Target, a helix-turn-helix transcriptional regulator from Thioalkalivibrio (possibly one domain of it): MPDNVQDPVYLSERDIARRYGVHPKTPWYWLKSSDFPEPVRLGPRCTRWRLEDLQAWEARRAGGTE
Starting antibody, heavy-chain then light-chain variable domain: VH: EVQLQQSGAELVRAGSSVKMSCKASGYTFTDKSINWVKQRPGQGLEWIGYIRPRNGYIKYNEKFKGKTTLTVDKSSSTAYMQLRSLTSEDSAVYFCARLGNYSYLGESGYWGQGTTLTVSS VL: DISMTQGTSSLSARLGDRVTISCRASQDIKKLVNWYQQKPDGTVSLLIYYTSRLHSGVPSRFSGSGSGTDYSLTISTLEQEDIATYFCQQTFKYPPTFGGGTKLEIK

Computed backbone of the complex, before any changes:
Amino acid sequence: MPDNVQDPVYLSERDIARRYGVHPKTPWYWLKSSDFPEPVRLGPRCTRWRLEDLQAWEARRAGGTE
Amino acid sequence: EVQLQQSGAELVRAGSSVKMSCKASGYTFTDKSINWVKQRPGQGLEWIGYIRPRNGYIKYNEKFKGKTTLTVDKSSSTAYMQLRSLTSEDSAVYFCARLGNYSYLGESGYWGQGTTLTVSS
Amino acid sequence: DISMTQGTSSLSARLGDRVTISCRASQDIKKLVNWYQQKPDGTVSLLIYYTSRLHSGVPSRFSGSGSGTDYSLTISTLEQEDIATYFCQQTFKYPPTFGGGTKLEIK
């Protein structure tokens, strides 16, 4: 089953902030300091995260990483 | 079209270091991580690590952390891998590979042709 | 580390045959499996990602399936250019790991 019934394909930093309860700048910090997924360039000034990439990242965290 | 052009074959003595290159073209270099992969002759593939040209973040396979150094030069769209304290176990083909269109860890969508390293005693 | 096992290291088949290459993970990898082809000249290319999604430019005779720990790559109608070694890879946990490879030859 999908984890999110309102499942947009691409998420902005604001959507990330809402999803994880963090500041909109936090995903950019995570890119510099962790394996947080790279965003996808949709246009010159339009960079978004794919939901599937975030779900894979979440699954790795939930899967009991040693 | 996306291309990764790797530097030529190396024959080096044990105990020395080598630095090989991976020049990217056909896309915005800072958008995608570059993976490095080792293949010993007739054997499987081992992931060495990746580097994000966007910000310099590096993730190493722990097996290679003391052996390897990953760097990038944004101005030339080139990734580098340095191997130190070479032994015969380092003789292999080394690939660079760009992350695919999606950010799945370890998904290598475009590969360089490989650099053959031979370490002599 | 998650180990990936390709139970068959070498496989011979005839042109036109349906070929299935298997890959088993040491734990559930949540469908985070990729498949790569290495041609005899050493060149490597991505075929399938996320279990079943075809990479751009890959012929439709290639398909992937599986869940949990068991995954497979299928070539529906084997062609001469499919002579290669095929590797599975999990990307569920760090470090991503590859199967040992299955060398496919045409009889």

Residues were numbered sequentially along each chain as shown. The structures and the verdicts on binding alike came from computation; no experiment stood behind them.

The antibody sat over a strongly charged patch. On one side, the end of a target helix (Leu31, Lys32, Ser33) ran into a loop from Ser34 to Pro39, with Arg41 on the strand beyond. On the other, Arg50 led into a second helix carrying Glu52, Asp53 and Ala56. In the starting model, heavy-chain CDR-H2 covered the first side: Arg52 and Arg54 formed salt bridges with Glu38, Asn55 hydrogen-bonded through its side chain to the backbone of Leu31, and Tyr57 lay against Lys32 to Ser34. CDR-H3 reached across to the second helix, and light-chain Arg53 paired with Glu52.

The first candidate carried two edits: glutamine in place of heavy-chain Leu99, in CDR-H3, and asparagine in place of light-chain Lys30, in CDR-L1. It was about as likely to bind as the parent, by the model, so the parent stayed. Neither original residue had a steady contact with the target. Gln99 gained only a marginal touch on Glu38, and Asn30 gained nothing, which probably explains the small effect.

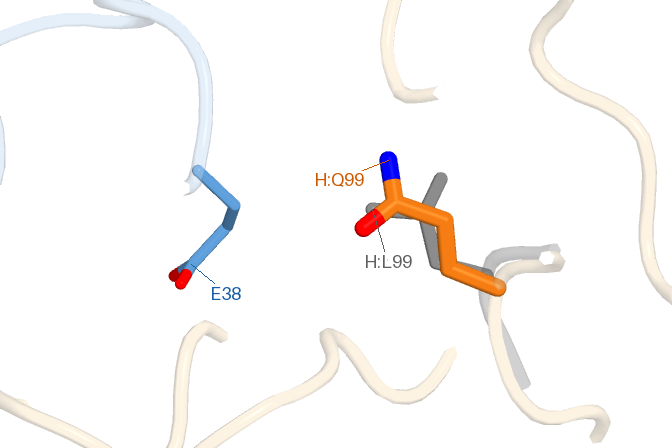
Glutamine (orange) in place of heavy-chain Leu99 (gray), with target Glu38 in blue. Dashes in these pictures mark polar contacts in a single prediction; some don't hold up in repeat predictions, and the text doesn't count them.

Next came leucine in place of heavy-chain Asn55, in CDR-H2, together with isoleucine in place of heavy-chain Leu99. This candidate was much less likely to bind, by the model, and was dropped. In the parent, Asn55 hydrogen-bonded to the backbone of Leu31 and rested on Lys32, whereas Leu99 touched nothing steadily. Leucine cannot make that side-chain hydrogen bond, a plausible cause, but the model gave no pose reliable enough to show it, and the edits were not separated.

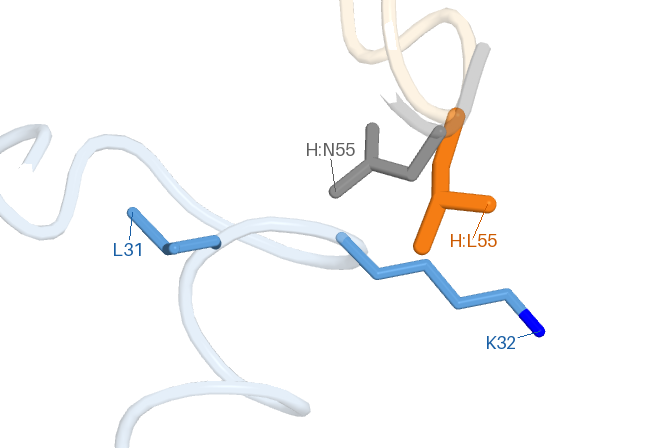
Leucine in place of heavy-chain Asn55, with target Leu31 and Lys32.

A single edit followed: tyrosine in place of heavy-chain Arg54, also in CDR-H2. The model rated it less likely to bind, and the parent was kept. Arg54 had paired with Glu38 and lain against Pro39; Tyr54 made no steady contact. Heavy-chain Ser33 picked up hydrogen bonds to Glu38, but these apparently did not make up for the lost positive charge beside an acidic residue.

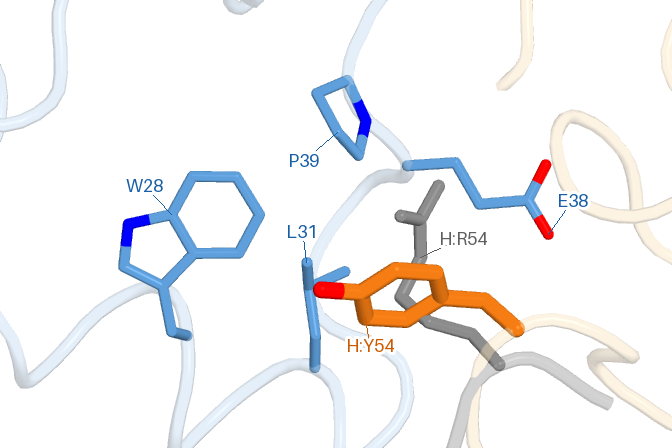
Tyrosine in place of heavy-chain Arg54, with target Trp28, Leu31, Glu38 and Pro39.

The next candidate paired phenylalanine in place of heavy-chain Tyr104, in CDR-H3, with isoleucine in place of light-chain Leu32, in CDR-L1. By the model it was about as likely to bind, and the parent stood. Phe104 still packed against Glu52 and Asp53 but let go of Ala56, which Ile32 only grazed. Heavy-chain Tyr102 also lost its packing on Arg50. Similar size and greasiness at both positions may be why little changed.

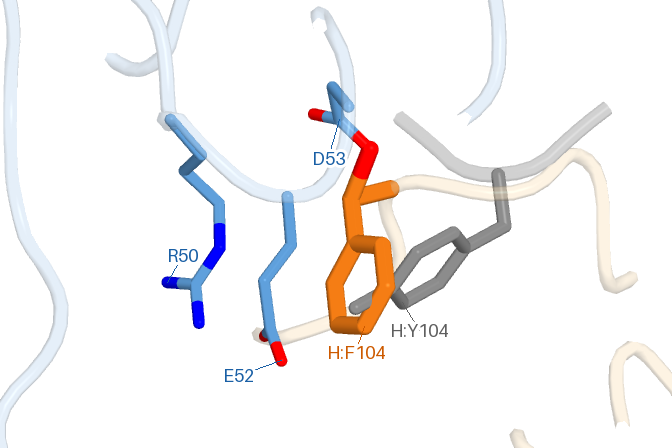
Phenylalanine in place of heavy-chain Tyr104, the old binder laid onto the new pose, with target Arg50, Glu52 and Asp53.

Position 104 was edited again, this time to asparagine, alongside phenylalanine in place of heavy-chain Tyr50 in CDR-H2. The model saw no real difference in likelihood of binding, and the parent remained. Tyr50 had only brushed Ser34 and Asp35, and Phe50 lost even that. Asn104, a much smaller side chain, kept just a light touch on Asp53. Since so much packing vanished at so little predicted cost, Tyr104 was perhaps contributing little here.

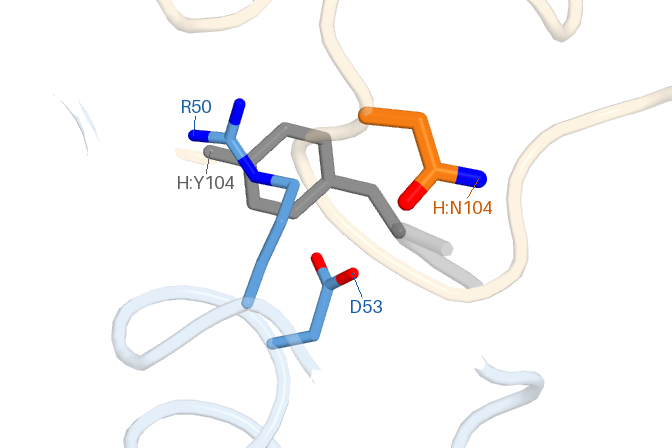
Asparagine in place of heavy-chain Tyr104, the old binder laid onto the new pose, with target Arg50 and Asp53.

Aspartate then replaced heavy-chain Asn55, and histidine replaced heavy-chain Tyr102 in CDR-H3. The result was much less likely to bind, by the model, and the parent was retained. Asn55 had held the Leu31 backbone and Tyr102 had packed on Arg50. Again there was no trustworthy pose to read, so the contacts cannot say which edit did the harm.

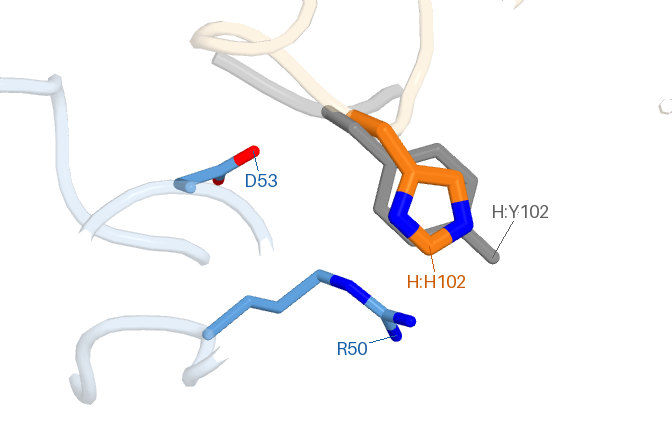
Histidine in place of heavy-chain Tyr102, the variant laid onto the earlier design's pose, with target Arg50 and Asp53.

Another candidate put glycine in place of heavy-chain Asn55 and tyrosine in place of heavy-chain Ser103, in CDR-H3. It was less likely to bind, by the model, and was not carried forward. Gly55, having no side chain, could only graze Lys32. Ser103 had packed on Pro37 and hydrogen-bonded to the backbone of Glu38; Tyr103 turned to Asp53 instead, packing there and bonding through its own backbone. Arg54 lost its salt bridge with Glu38 as well. The shares of the two edits remain unknown.

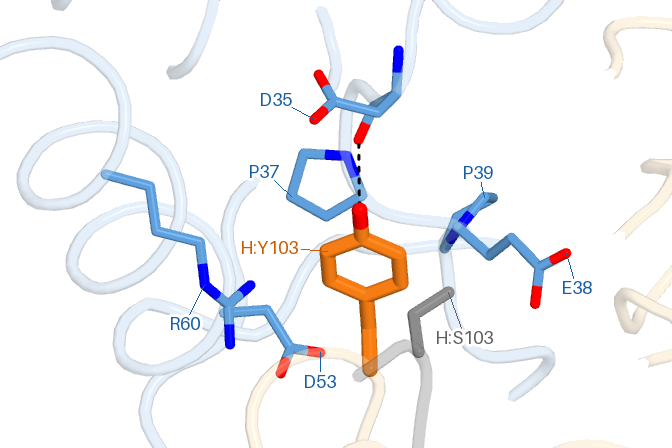
Tyrosine in place of heavy-chain Ser103, with target Asp35, Pro37, Glu38, Pro39, Asp53 and Arg60.

Glutamine in place of heavy-chain Arg52, in CDR-H2, was combined with tryptophan in place of light-chain Phe92, in CDR-L3. By the model, this pair was much less likely to bind, and the parent held. Arg52 had paired with Glu38 and hydrogen-bonded to the backbone of Leu31, Ser34 and Phe36, while Phe92 had merely brushed Arg60. Glutamine is neutral and cannot form the salt bridge, a likely part of the loss, though no dependable pose was available to confirm it.

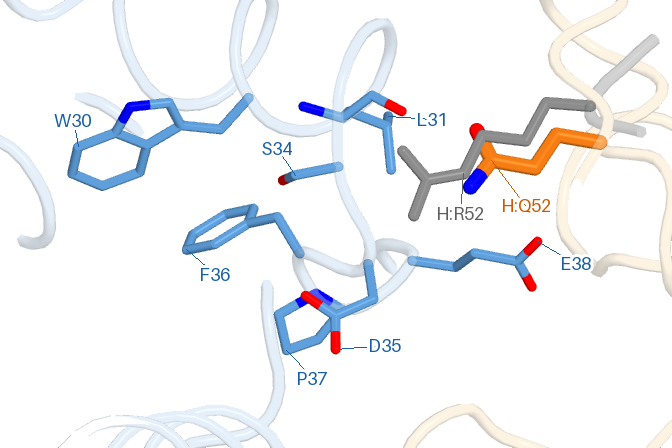
Glutamine in place of heavy-chain Arg52, with target Trp30, Leu31, Ser34, Asp35, Phe36, Pro37 and Glu38.

Two light-chain edits came next: methionine in place of Leu32 and threonine in place of Phe92. The model called the candidate about as likely to bind, leaving the parent unchanged. Met32 found no steady contact, just like Leu32. Thr92 gained a hydrogen bond from its backbone to Arg60, in place of the slight touch Phe92 had made, without a visible benefit.

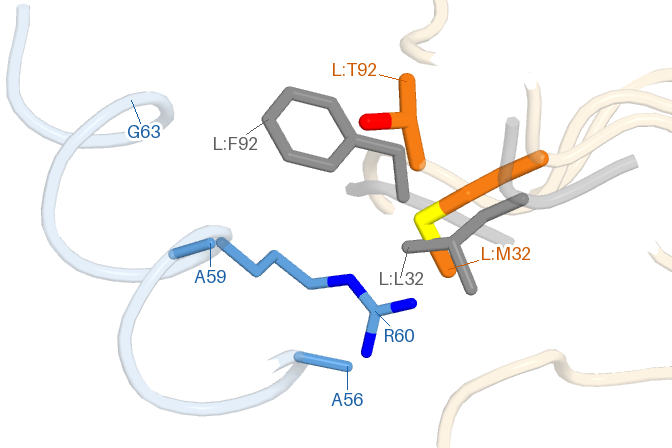
Threonine in place of light-chain Phe92 and methionine in place of Leu32, with target Ala56, Ala59, Arg60 and Gly63.

Arginine in place of light-chain Tyr50, in CDR-L2, was tried alone. It was about as likely to bind, by the model, so the parent was kept. Tyr50 had no steady contact, whereas Arg50 packed on target Glu52 and hydrogen-bonded to its backbone. Heavy-chain Ser33 and Leu105 also gained contacts, with Glu38 and Arg60. The contacts do not explain why these additions failed to help.

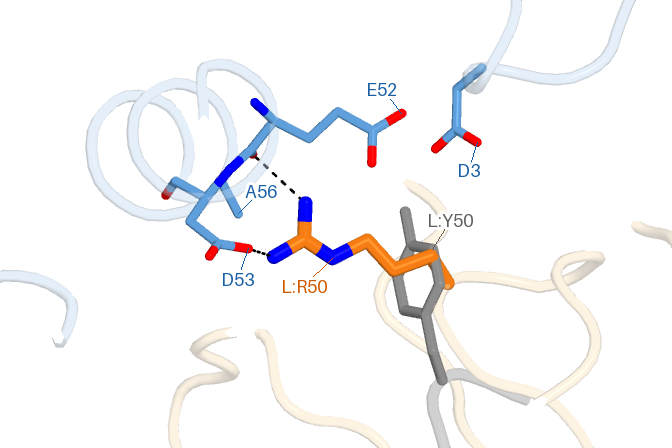
Arginine in place of light-chain Tyr50, with target Asp3, Glu52, Asp53 and Ala56.

The next pair was tyrosine in place of heavy-chain Leu105, in CDR-H3, and phenylalanine in place of light-chain Leu32. This candidate was more likely to bind, by the model, and became the new parent. Leu105 had only grazed Arg60. Tyr105 packed against Pro8, Arg50 and Glu52 and hydrogen-bonded to Glu52, while Phe32 settled on Ala56. Larger aromatic side chains probably covered more of this surface, though either edit might have carried the gain.

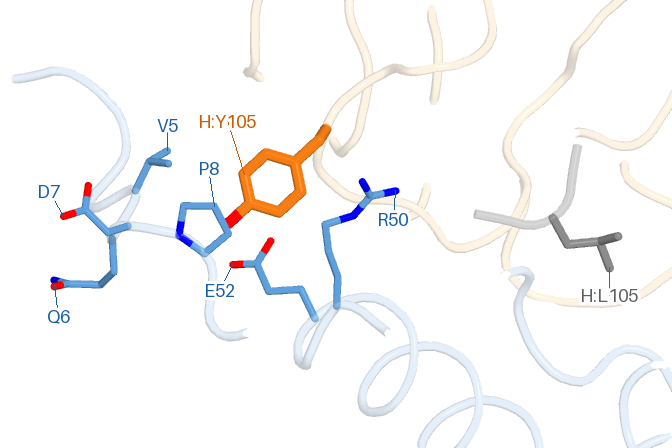
Tyrosine in place of heavy-chain Leu105, the old binder laid onto the new pose, with target Val5, Gln6, Asp7, Pro8, Arg50 and Glu52.

On that parent, methionine alone replaced heavy-chain Tyr104. The model judged it more likely to bind, and it was carried forward. Tyr104 had been packing on Glu52 only; Met104 packed on Glu52 and Ala56 and hydrogen-bonded through its backbone to Asp53. Tyr105 also reached Asp53, and light-chain Phe32 reached Ala59. A flexible, nonpolar side chain may simply fit better beside Ala56.

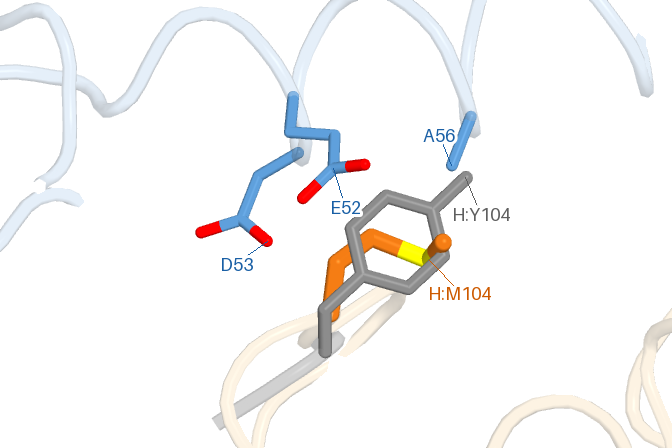
Methionine in place of heavy-chain Tyr104, with target Glu52, Asp53 and Ala56.

Aspartate in place of heavy-chain Glu107, in CDR-H3, then came with histidine in place of light-chain Tyr94, in CDR-L3. Together they were more likely to bind, by the model, and this candidate became the parent. Asp107 kept the salt bridge with target Arg50, as expected of the same charge. His94 gave up packing on Asp35 for a faint touch on Glu66. Heavy-chain Asn101 and light-chain Thr91 gained hydrogen bonds to Arg60, while Tyr105 lost its bond to Glu52. The contacts do not show which edit helped.

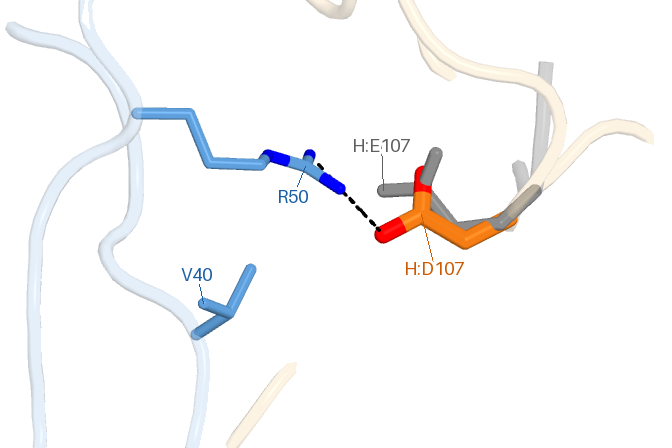
Aspartate in place of heavy-chain Glu107, with target Val40 and Arg50.

Tyrosine was then put back in place of heavy-chain Met104, with isoleucine in place of heavy-chain Thr28 in CDR-H1. The candidate was less likely to bind, by the model, and the parent stayed. Ile28 packed on Arg41, which Thr28 had barely reached. But Tyr104 lost Ala56 and the backbone bond to Asp53, and Tyr105 came away from Val5 and Asp53. That fits the earlier gain from methionine, though Ile28 may have played a part.

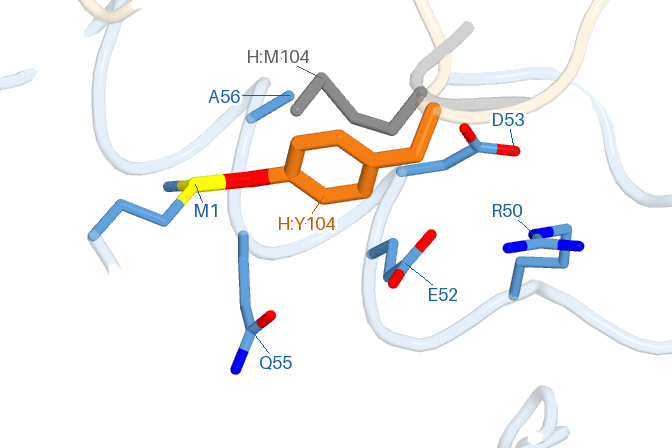
Tyrosine in place of heavy-chain Met104, with target Met1, Arg50, Glu52, Asp53, Gln55 and Ala56.

Tryptophan in place of heavy-chain Asn55 was joined by phenylalanine in place of heavy-chain Met104. By the model the pair was much less likely to bind, and the parent was kept. Phe104 reproduced methionine's contacts. Trp55 packed broadly, on Trp28, Leu31, Lys32 and Pro39, but lost the side-chain bond to the Leu31 backbone; nearby, Tyr50 lost its hydrogen bond to Asp35. Bulk probably did not replace asparagine's polar contact, although the edits were not tested apart.

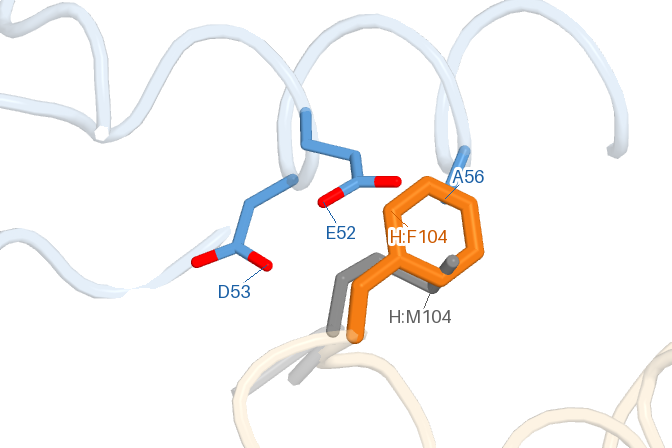
Phenylalanine in place of heavy-chain Met104, with target Glu52, Asp53 and Ala56.

The best design was therefore the parent carrying heavy-chain Tyr105, Met104 and Asp107 with light-chain Phe32 and His94. By the model it was much more likely to bind than the starting antibody.

Final antibody, heavy-chain then light-chain variable domain: VH: EVQLQQSGAELVRAGSSVKMSCKASGYTFTDKSINWVKQRPGQGLEWIGYIRPRNGYIKYNEKFKGKTTLTVDKSSSTAYMQLRSLTSEDSAVYFCARLGNYSMYGDSGYWGQGTTLTVSS VL: DISMTQGTSSLSARLGDRVTISCRASQDIKKFVNWYQQKPDGTVSLLIYYTSRLHSGVPSRFSGSGSGTDYSLTISTLEQEDIATYFCQQTFKHPPTFGGGTKLEIK

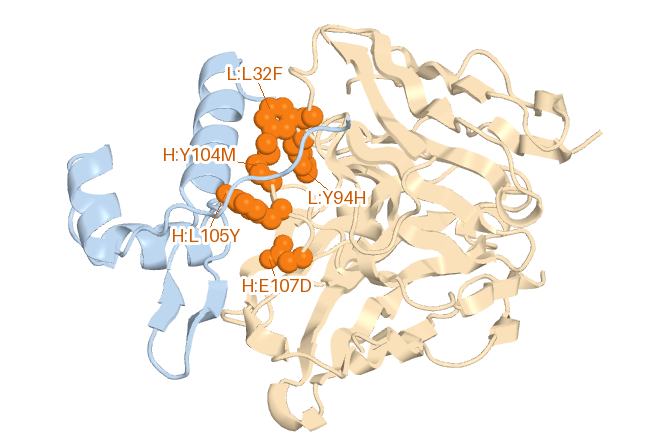
The whole final complex, target in pale blue and binder in pale orange, with the side chains that differ from the start as orange spheres.

The predictions favor a binder that answers this target's charges and fills the spaces between them. In CDR-H2, position 54 wants arginine for Glu38; tyrosine alone was predicted to weaken binding there. Arginine at 52 serves Glu38 and the nearby loop backbone, and glutamine looked poor, though only in a paired test. Asparagine at 55 suits the Leu31 backbone: leucine, aspartate, glycine and tryptophan all appeared in weaker candidates, always beside another edit.

Across the second helix, CDR-H3 favors methionine at 104, a large aromatic at 105 and an acid at 107 to meet Arg50. Light-chain position 32 seems to favor phenylalanine against Ala56 and Ala59, while isoleucine and methionine brought no predicted gain; its benefit was never separated from that of Tyr105. Light-chain Arg53 complements Glu52. Positive charge near Arg50 is best avoided, and heavy-chain Lys32 still sits close to it. Finally, added contacts alone are a poor guide: light-chain Arg50 and heavy-chain Trp55 both gained packing without a predicted improvement.